The target was a DjlA N-terminal domain-containing co-chaperone from Pseudomonadota. Its binding site was a largely helical surface of aliphatic and aromatic side chains, interspersed with polar and charged ones.

Target sequence: MIAGIRNFFTQMIEPGAKEPGAASQHALQLATAALLLEMMRMDSAVTAEETAAVTKLLQGRFGLRAEDVETLLVLAADEARQATDYFQFTSLINKNFSAGQKIQVVEYLWQVAYADGHLDAHEQHFMRKIADLLYVPHADYVAAKQRARESG

The starting design was a two-helix minibinder of 66 residues: NADETEEERRRRLQRIMALLIAGGALIELLEEQIETAGGEEAEAAREIIRIIRRFSRRLLRLVRQQ

The two are predicted to dock like this:
């Protein structure tokens, strides 16, 4: 996981966190940029044209300099760091998110899974693994899935 | 990919899982921001959520290639 996302979550969910403001907005924009660039690096179908378009969007919408986006791209390509960061990030979520917040994450992911109208067995198995990692009880998992299906 | 080792496949799925969880966590925080923010900030948060959803869909489709 890119360090920018981890740092954002640490700043946003630490005890005694200050009220949101311009600094909080900028941190959120950086975390979002880092997340999107990581997602793009994982998807080999992303073209150079798509990468350029997302980069331009991040610069225009979030006010990021080209240097900042390039740094995030280099960090996203660091595979050895990513493995360590993924475990630390999941631990941070489990330590600091409430049970209700974790249920909402699972429900959101079910919404994503149902969005194209096709849900296969690999996706269902994968969703159960995510719920297990977040310690979402089975009853809540089933209810979240049902709510996501009905909201479509 | 038929040439991917079992270890490489497992690591790729773990990375996809972590990124999807991060996307959901960011969306949860953005939803809280929308509840407390006024017009322009709320609209920016909604736009960010739509973008995260779009790329989360692409990542989840990679799971089908198992």
């Amino acid at each position: 996981m890119i360090a920018g996302i981890r740092n954002f979550f640490t700043q946003m969910i630490e005890p005694g966190a200050k009220e949101p403001g311009a600094a909080s907005q900028h941190a959120l924009q950086l975390a979002t940029a880092a997340l999107l660039l990581e997602m793009m690096r994982m998807d080999s179908a992303v073209t150079a044209e798509e990468t350029a378009a997302v980069t331009k969007l991040l610069q225009g919408r979030f006010g990021l300099r080209a240097e900042d986006v390039e740094t995030l791209l280099v960090l996203a390509a660091d595979e050895a760091r990513q493995a360590t960061d993924y475990f630390q990030f999941t631990s941070l979520i489990n330590k600091n998110f409430s049970a209700g917040q974790k249920i909402q994450v699972v429900e959101y992911l079910w919404q994503v899974a149902y969005a194209d109208g096709h849900l296969d067995a690999h996706e269902q198995h994968f969703m159960r693994k995510i719920a297990d990692l977040l310690y979402v009880p089975h009853a809540d998992y089933v209810a979240a899935k049902q709510r996501a299906r009905e909201s479509g | 990919n038929a040439d991917e080792t079992e270890e490489e496949r497992r690591r790729r799925l773990q990375r996809i899982m972590a990124l999807l969880i991060a996307g959901g966590a960011l969306i949860e925080l953005l939803e809280e921001q929308i509840e407390t923010a006024g017009g322009e900030e709320a609209e920016a948060a909604r736009e960010i959520i739509r973008i995260i959803r779009r790329f989360s869909r692409r990542l989840l489709r990679l799971v089908r290639q198992q």

All structures were modelled, and computation rather than experiment decided whether an edit strengthened binding, weakened it or left it alone. Each step edited the binder and was compared with the baseline, the best design up to that point.

The first step put glycine in place of Leu20 and tyrosine in place of Ala22, Ala25 and Leu62. On the target, Leu20 had touched Leu109 and Phe126, Ala22 Phe89, Ala25 Phe9 and Phe97, and Leu62 Asp43. The variant scored far below the baseline and could not be placed reliably. Crowding at the alanine sites and a cavity at position 20 were plausible causes.

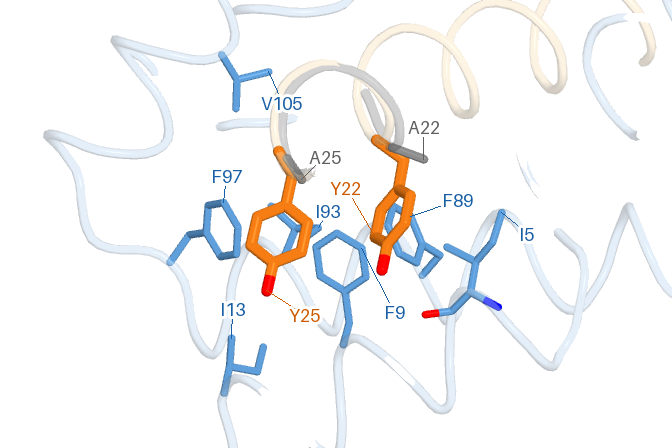
Tyrosine in place of Ala22 and Ala25, overlaid on the earlier pose near target Phe9, Phe89 and Phe97, with old side chains gray, new ones orange and target residues blue. Here and below, any dashes link polar atoms that lie close in one sampled model; the discussion ignores those that don't recur across predictions.

The next step put isoleucine in place of Ala18, serine in place of Gly24, alanine in place of Ser56 and methionine in place of Arg58. Ala18 had met target Tyr86, Gly24 had grazed target Val105 and Tyr108, Ser56 had hydrogen-bonded to that Tyr108, and Arg58 had formed salt bridges with target Asp43 and Glu50. The design came out behind in the prediction. Isoleucine added target Phe89 and serine added Leu109, but the hydrogen bond and salt bridges vanished. The lost charge pairing may have outweighed the new packing.

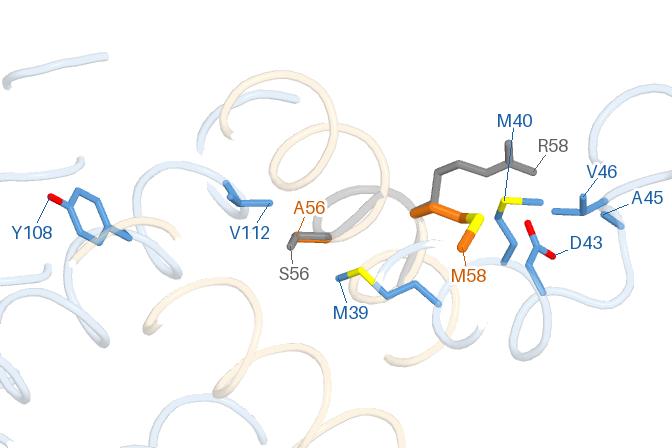
Methionine in place of Arg58 and alanine in place of Ser56, with target Asp43, Tyr108 and Val112.

Lysine was then tried in place of Arg15, which lay against target Met42 and Tyr86 and paired with Glu79. The prediction hardly moved. Lysine paired with target Glu38 instead, so one salt bridge apparently replaced another.

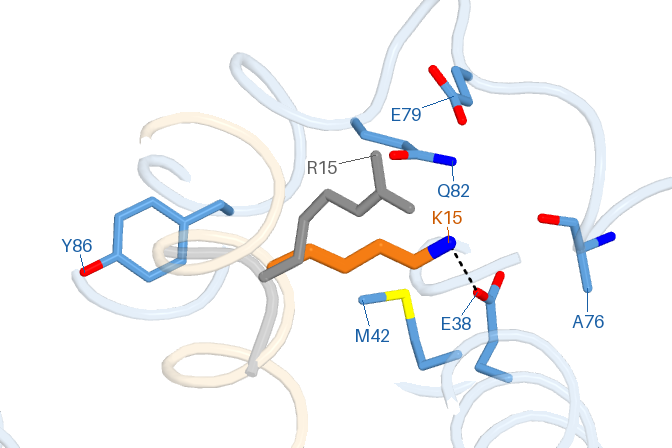
Lysine in place of Arg15, with target Glu38, Met42 and Glu79.

Isoleucine went in place of Leu13, Leu30 and Ser56, and methionine in place of Gly23. On the target, the leucines had touched Phe126 and Leu28 respectively, the serine Tyr108 and Val112, and the glycine, faintly, Leu35 and Tyr108. This design scored level with the baseline. Binder Met23 reached target Met39, and binder Ile56 met target Leu109 and Val112, suggesting that the serine's hydrogen bond was replaceable.

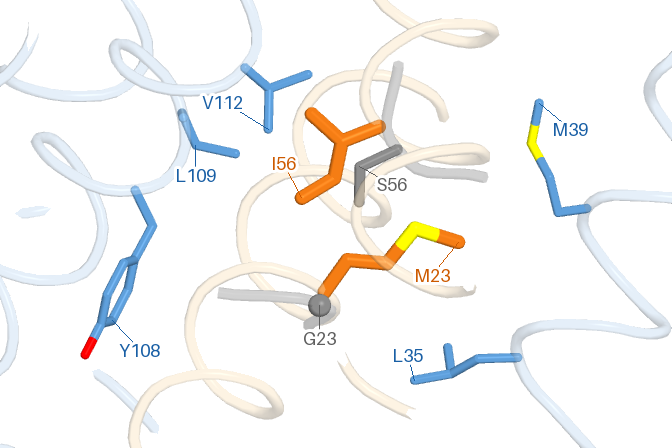
Isoleucine in place of Ser56 and methionine in place of Gly23, with target Met39, Leu109 and Val112.

Another step combined glutamate in place of Met17, leucine in place of Ile21, and isoleucine in place of Leu59 and Val63. Met17 had rested on target Phe126, Lys129, Ile130 and Leu133, Ile21 on target Ile130, Leu59 on target Met39 and Met42, and Val63 on target His122 and Phe126. The combination scored below the baseline. Leucine broadened its contacts and glutamate paired with target Lys129, but position 17 lost target Ile130 and Leu133, and position 59 lost target Met42. The salt bridge perhaps failed to repay that hydrophobic packing.

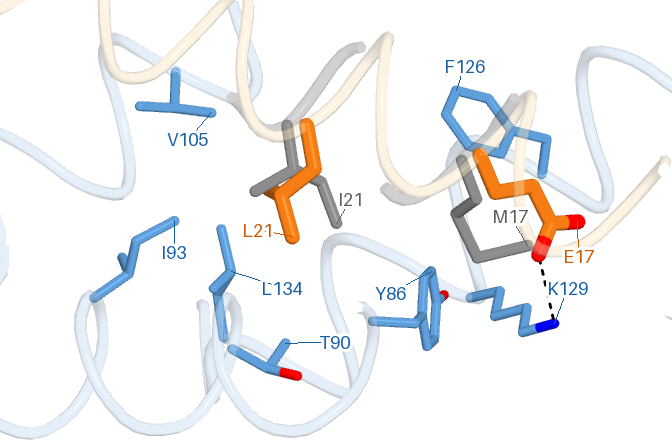
Leucine in place of Ile21 and glutamate in place of Met17, with target Ile93, Phe126, Lys129 and Leu134.

Tyrosine was next introduced in place of Gln14, Leu19 and Leu26, with phenylalanine in place of Leu20. Gln14 had brushed target Tyr86, Leu19 had met target Glu38, Leu20 target Leu109 and Phe126, and Leu26 target Phe8, Phe9, Ala31 and Leu35. In the prediction the variant fell behind. The binder shifted, with its Tyr26 now on target Thr32, Ala33 and Leu36, possibly because the rings could not all fit the original arrangement.

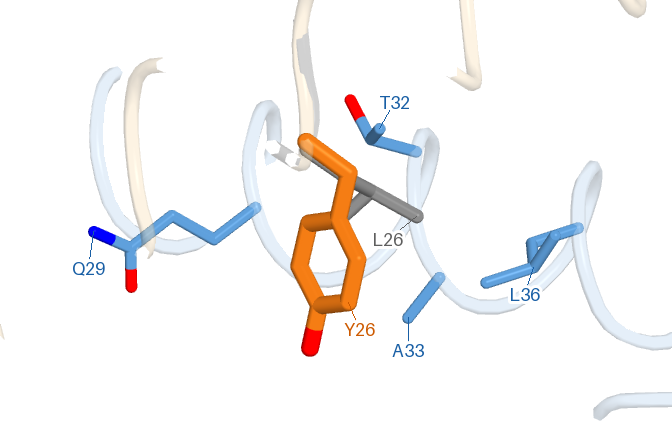
Tyrosine in place of Leu26 near target Thr32, Ala33 and Leu36, with the old binder overlaid on the new pose.

A single edit put asparagine in place of Ala25, beside target Phe9 and Phe97. It scored below the baseline. Asparagine kept only Phe97, and binder Leu26 lost target Phe8 and Phe9. A polar amide probably suited this aromatic pocket poorly.

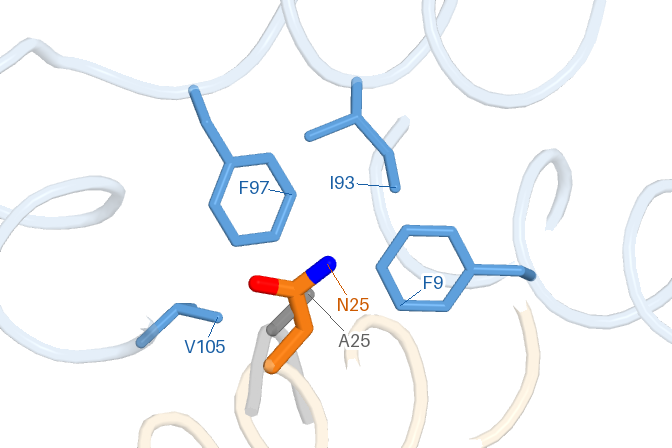
Asparagine in place of Ala25, with target Phe9, Ile93, Phe97 and Val105.

Phenylalanine in place of Leu59, which sat on target Met39 and Met42, came out behind in the prediction. The ring kept both methionines and reached target Asp43, but binder Leu62 lost that aspartate and binder Phe55 lost target Val54. The extra bulk seemed to disturb its neighbours.

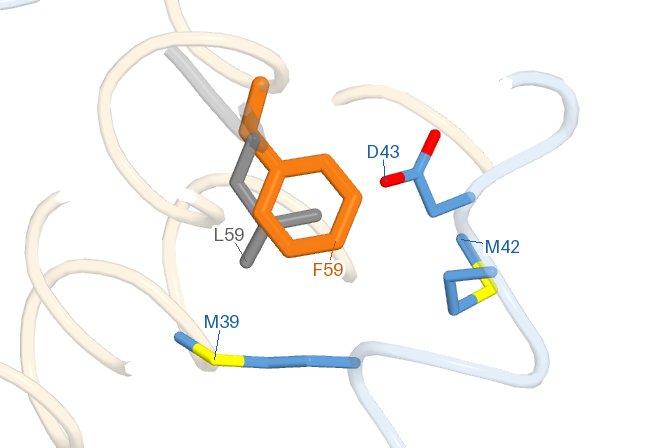
Phenylalanine in place of Leu59, with target Met39, Met42 and Asp43.

With glutamine in place of Val63, a neighbour of target His122 and Phe126, the prediction was essentially unchanged. Glutamine retained Phe126, while binder Arg64 picked up His122 and traded a salt bridge to target Asp116 for one to Asp120, which may have compensated.

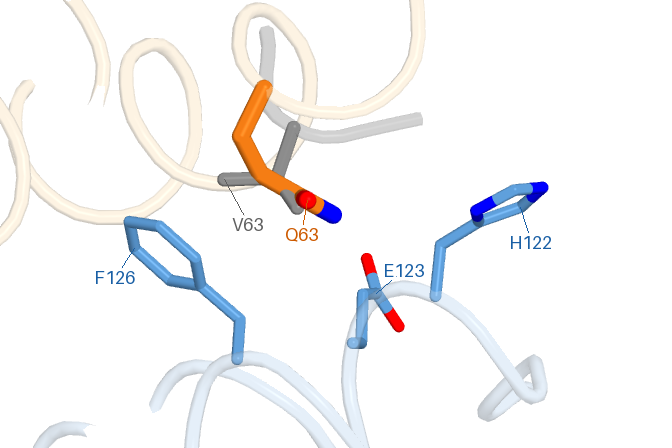
Glutamine in place of Val63, with target His122, Glu123 and Phe126.

Tyrosine in place of Leu19, next to target Glu38, was then tested alone and roughly matched the baseline. It hydrogen-bonded to Glu38 and touched target Leu35 and Met42, although binder Ile52 lost its hold on Leu35. By itself, this edit therefore did not explain the earlier setback with several aromatic rings.

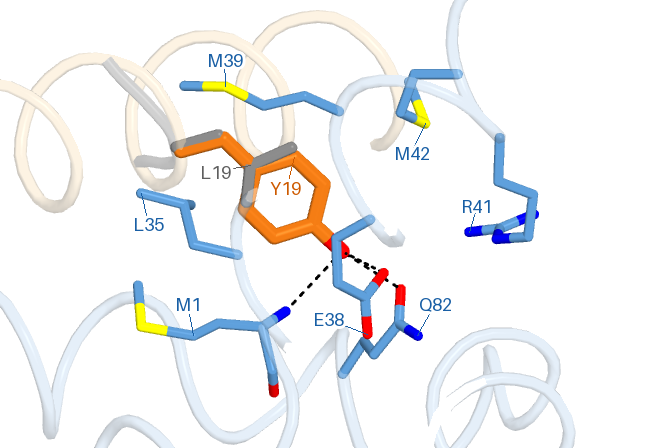
Tyrosine in place of Leu19, with target Leu35, Glu38 and Met42.

Aspartate went in place of Leu30, which leaned on target Leu28. The variant came out far behind in the prediction, with no dependable binding arrangement. Since isoleucine had been tolerated here, the likely cause was the cost of pressing a charge against a hydrophobic surface.

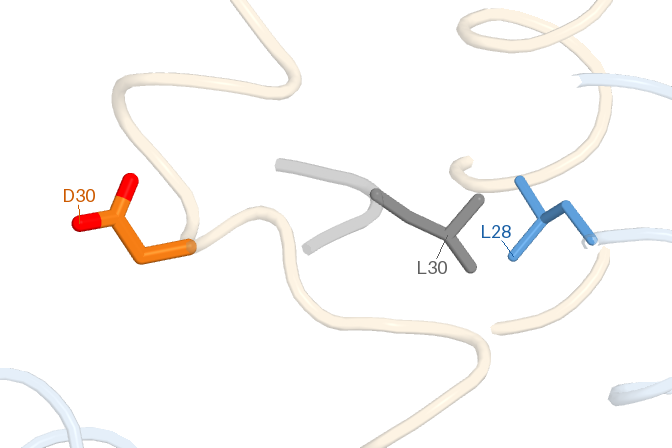
Aspartate in place of Leu30, overlaid on the earlier pose beside target Leu28.

Methionine in place of Ala18, which touched target Tyr86, scored on a par with the baseline. It kept Tyr86 and reached target Met1, a chain-end contact that was presumably worth little.

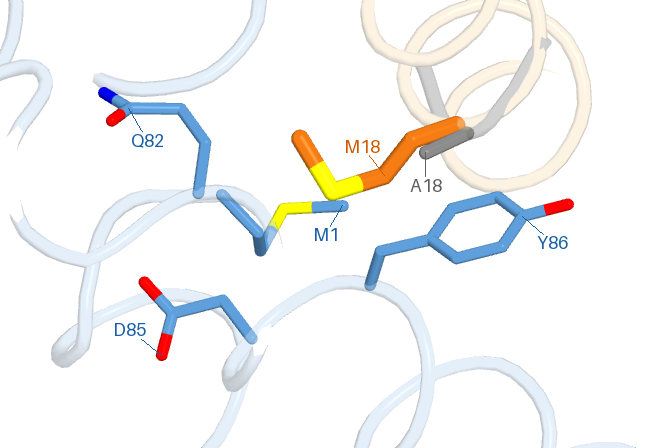
Methionine in place of Ala18, with target Met1 and Tyr86.

The following step put alanine in place of Ile48, which had contacted target Thr32 and Phe62. It came out ahead in the prediction and became the baseline. Binder Ala48 and Glu47 now met target Leu57, and binder Ala44 settled against target Arg61 and Phe62. The smaller side chain may have let this stretch of the second helix sit closer.

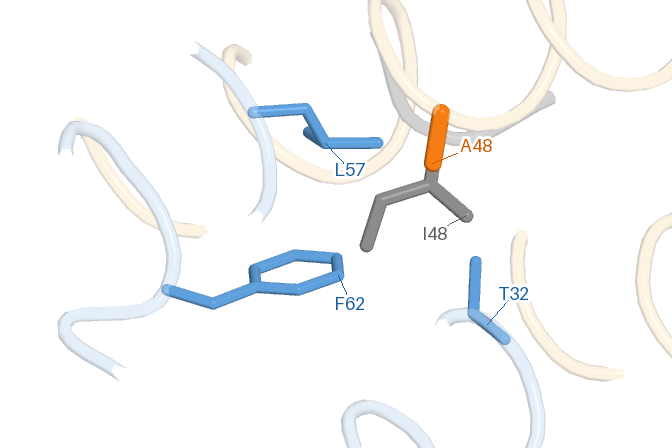
Alanine in place of Ile48, with target Thr32, Leu57 and Phe62.

That design then received asparagine in place of Gln14, leucine in place of Ala25, phenylalanine in place of Leu29 and methionine in place of Leu60. In the baseline, Gln14 touched target Tyr86, Ala25 target Phe9 and Phe97, Leu29 those rings plus target Met12 and Leu28, and Leu60 target Val112 and Ala113. The variant scored above the baseline, and all four edits were carried forward. Asparagine kept Tyr86, leucine added target Ile93 and Val105, phenylalanine added target Phe8, and methionine added target Glu123 and Phe126. Fuller hydrophobic packing was a likely reason, though no single edit could be credited.

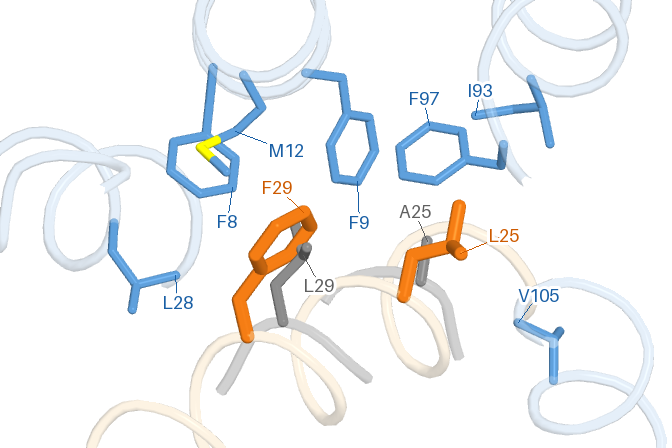
Phenylalanine in place of Leu29 and leucine in place of Ala25, with target Phe8, Phe9, Ile93, Phe97 and Val105.

Lysine was tried again in place of Arg15, which by now paired with target Glu38 and touched Met42. The two designs scored alike. Lysine preserved both contacts and hydrogen-bonded to target Gln82, suggesting that either positive side chain would serve.

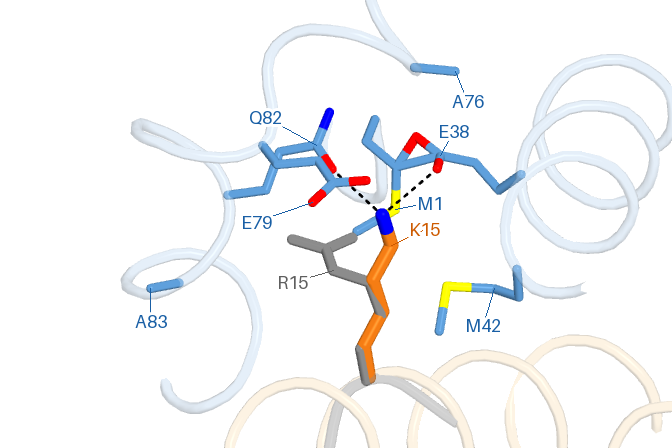
Lysine in place of Arg15, with target Glu38, Met42 and Gln82.

Glutamate in place of Ile52, which nestled against target Leu35 and Leu36, scored far below the baseline. The binder moved, leaving glutamate only skimming target Met40 and Tyr108, and binder Arg15 and Ile16 parted from target Met42. The leucine patch probably could not accommodate a buried carboxylate.

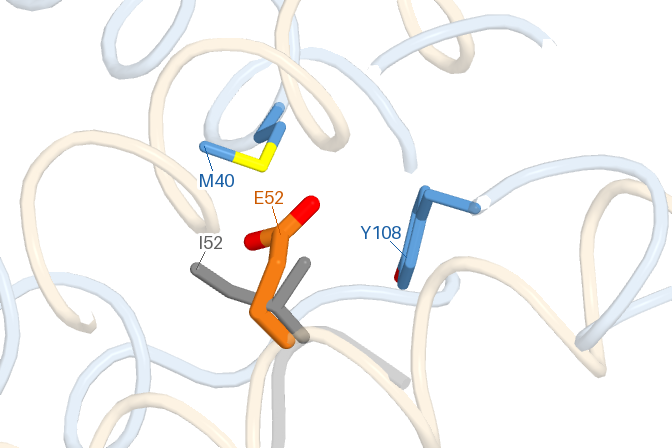
Glutamate in place of Ile52 near target Met40 and Tyr108, with the old binder overlaid on the new pose.

Leucine went in place of Arg54, the salt-bridge partner of target Glu50, and the prediction stayed about the same. Leucine scarcely reached Glu50, so the bridge appeared dispensable, perhaps because binder Arg58 also paired with that glutamate.

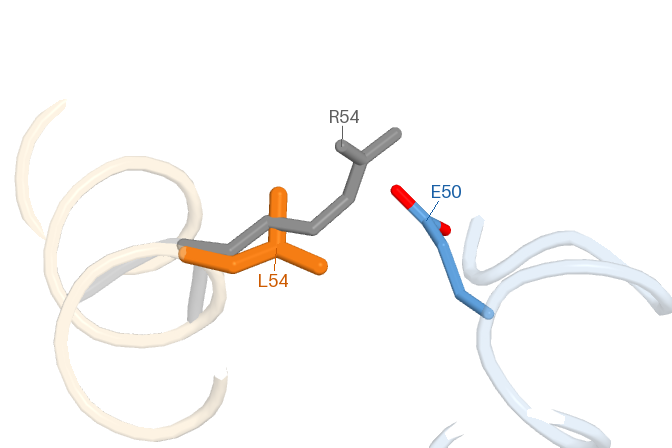
Leucine in place of Arg54, with target Glu50.

The best design overall carried Asn14, Leu25, Phe29, Ala48 and Met60. It came out far ahead of the start in the prediction, with a confidently modelled interface.

Final sequence: NADETEEERRRRLNRIMALLIAGGLLIEFLEEQIETAGGEEAEAAREAIRIIRRFSRRLMRLVRQQ

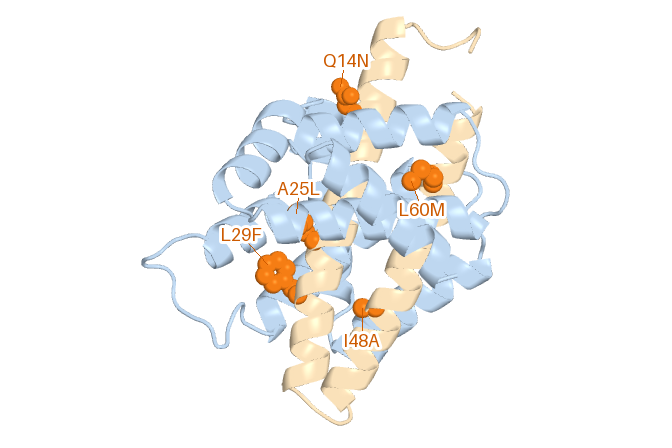
The final complex, with the target pale blue, the binder pale orange and side chains that differ from the start as orange spheres.

Taken together, the predictions favored a broad hydrophobic face spanning both binder helices. On the first, Leu25, Leu26, Phe29 and an aliphatic residue at position 30 covered the target patch around Phe8, Phe9, Leu28 and Phe97, while binder Met17, Leu20 and Ile21 covered the region around target Phe126 and Ile130. On the second, the favored pattern was a small residue at 48, hydrophobic side chains at 52, 55 and 60, and leucine at 59. Binder Arg15, Arg58 and Arg64 supplied positive charge to nearby target carboxylates, with lysine serving equally at 15. Binder positions 18, 19, 54 and 63 each tolerated an individual substitution. The predictions disfavored negative charge at 30 or 52, a polar amide at 25 and an aromatic ring at 59, as well as the combinations that introduced several large rings at once.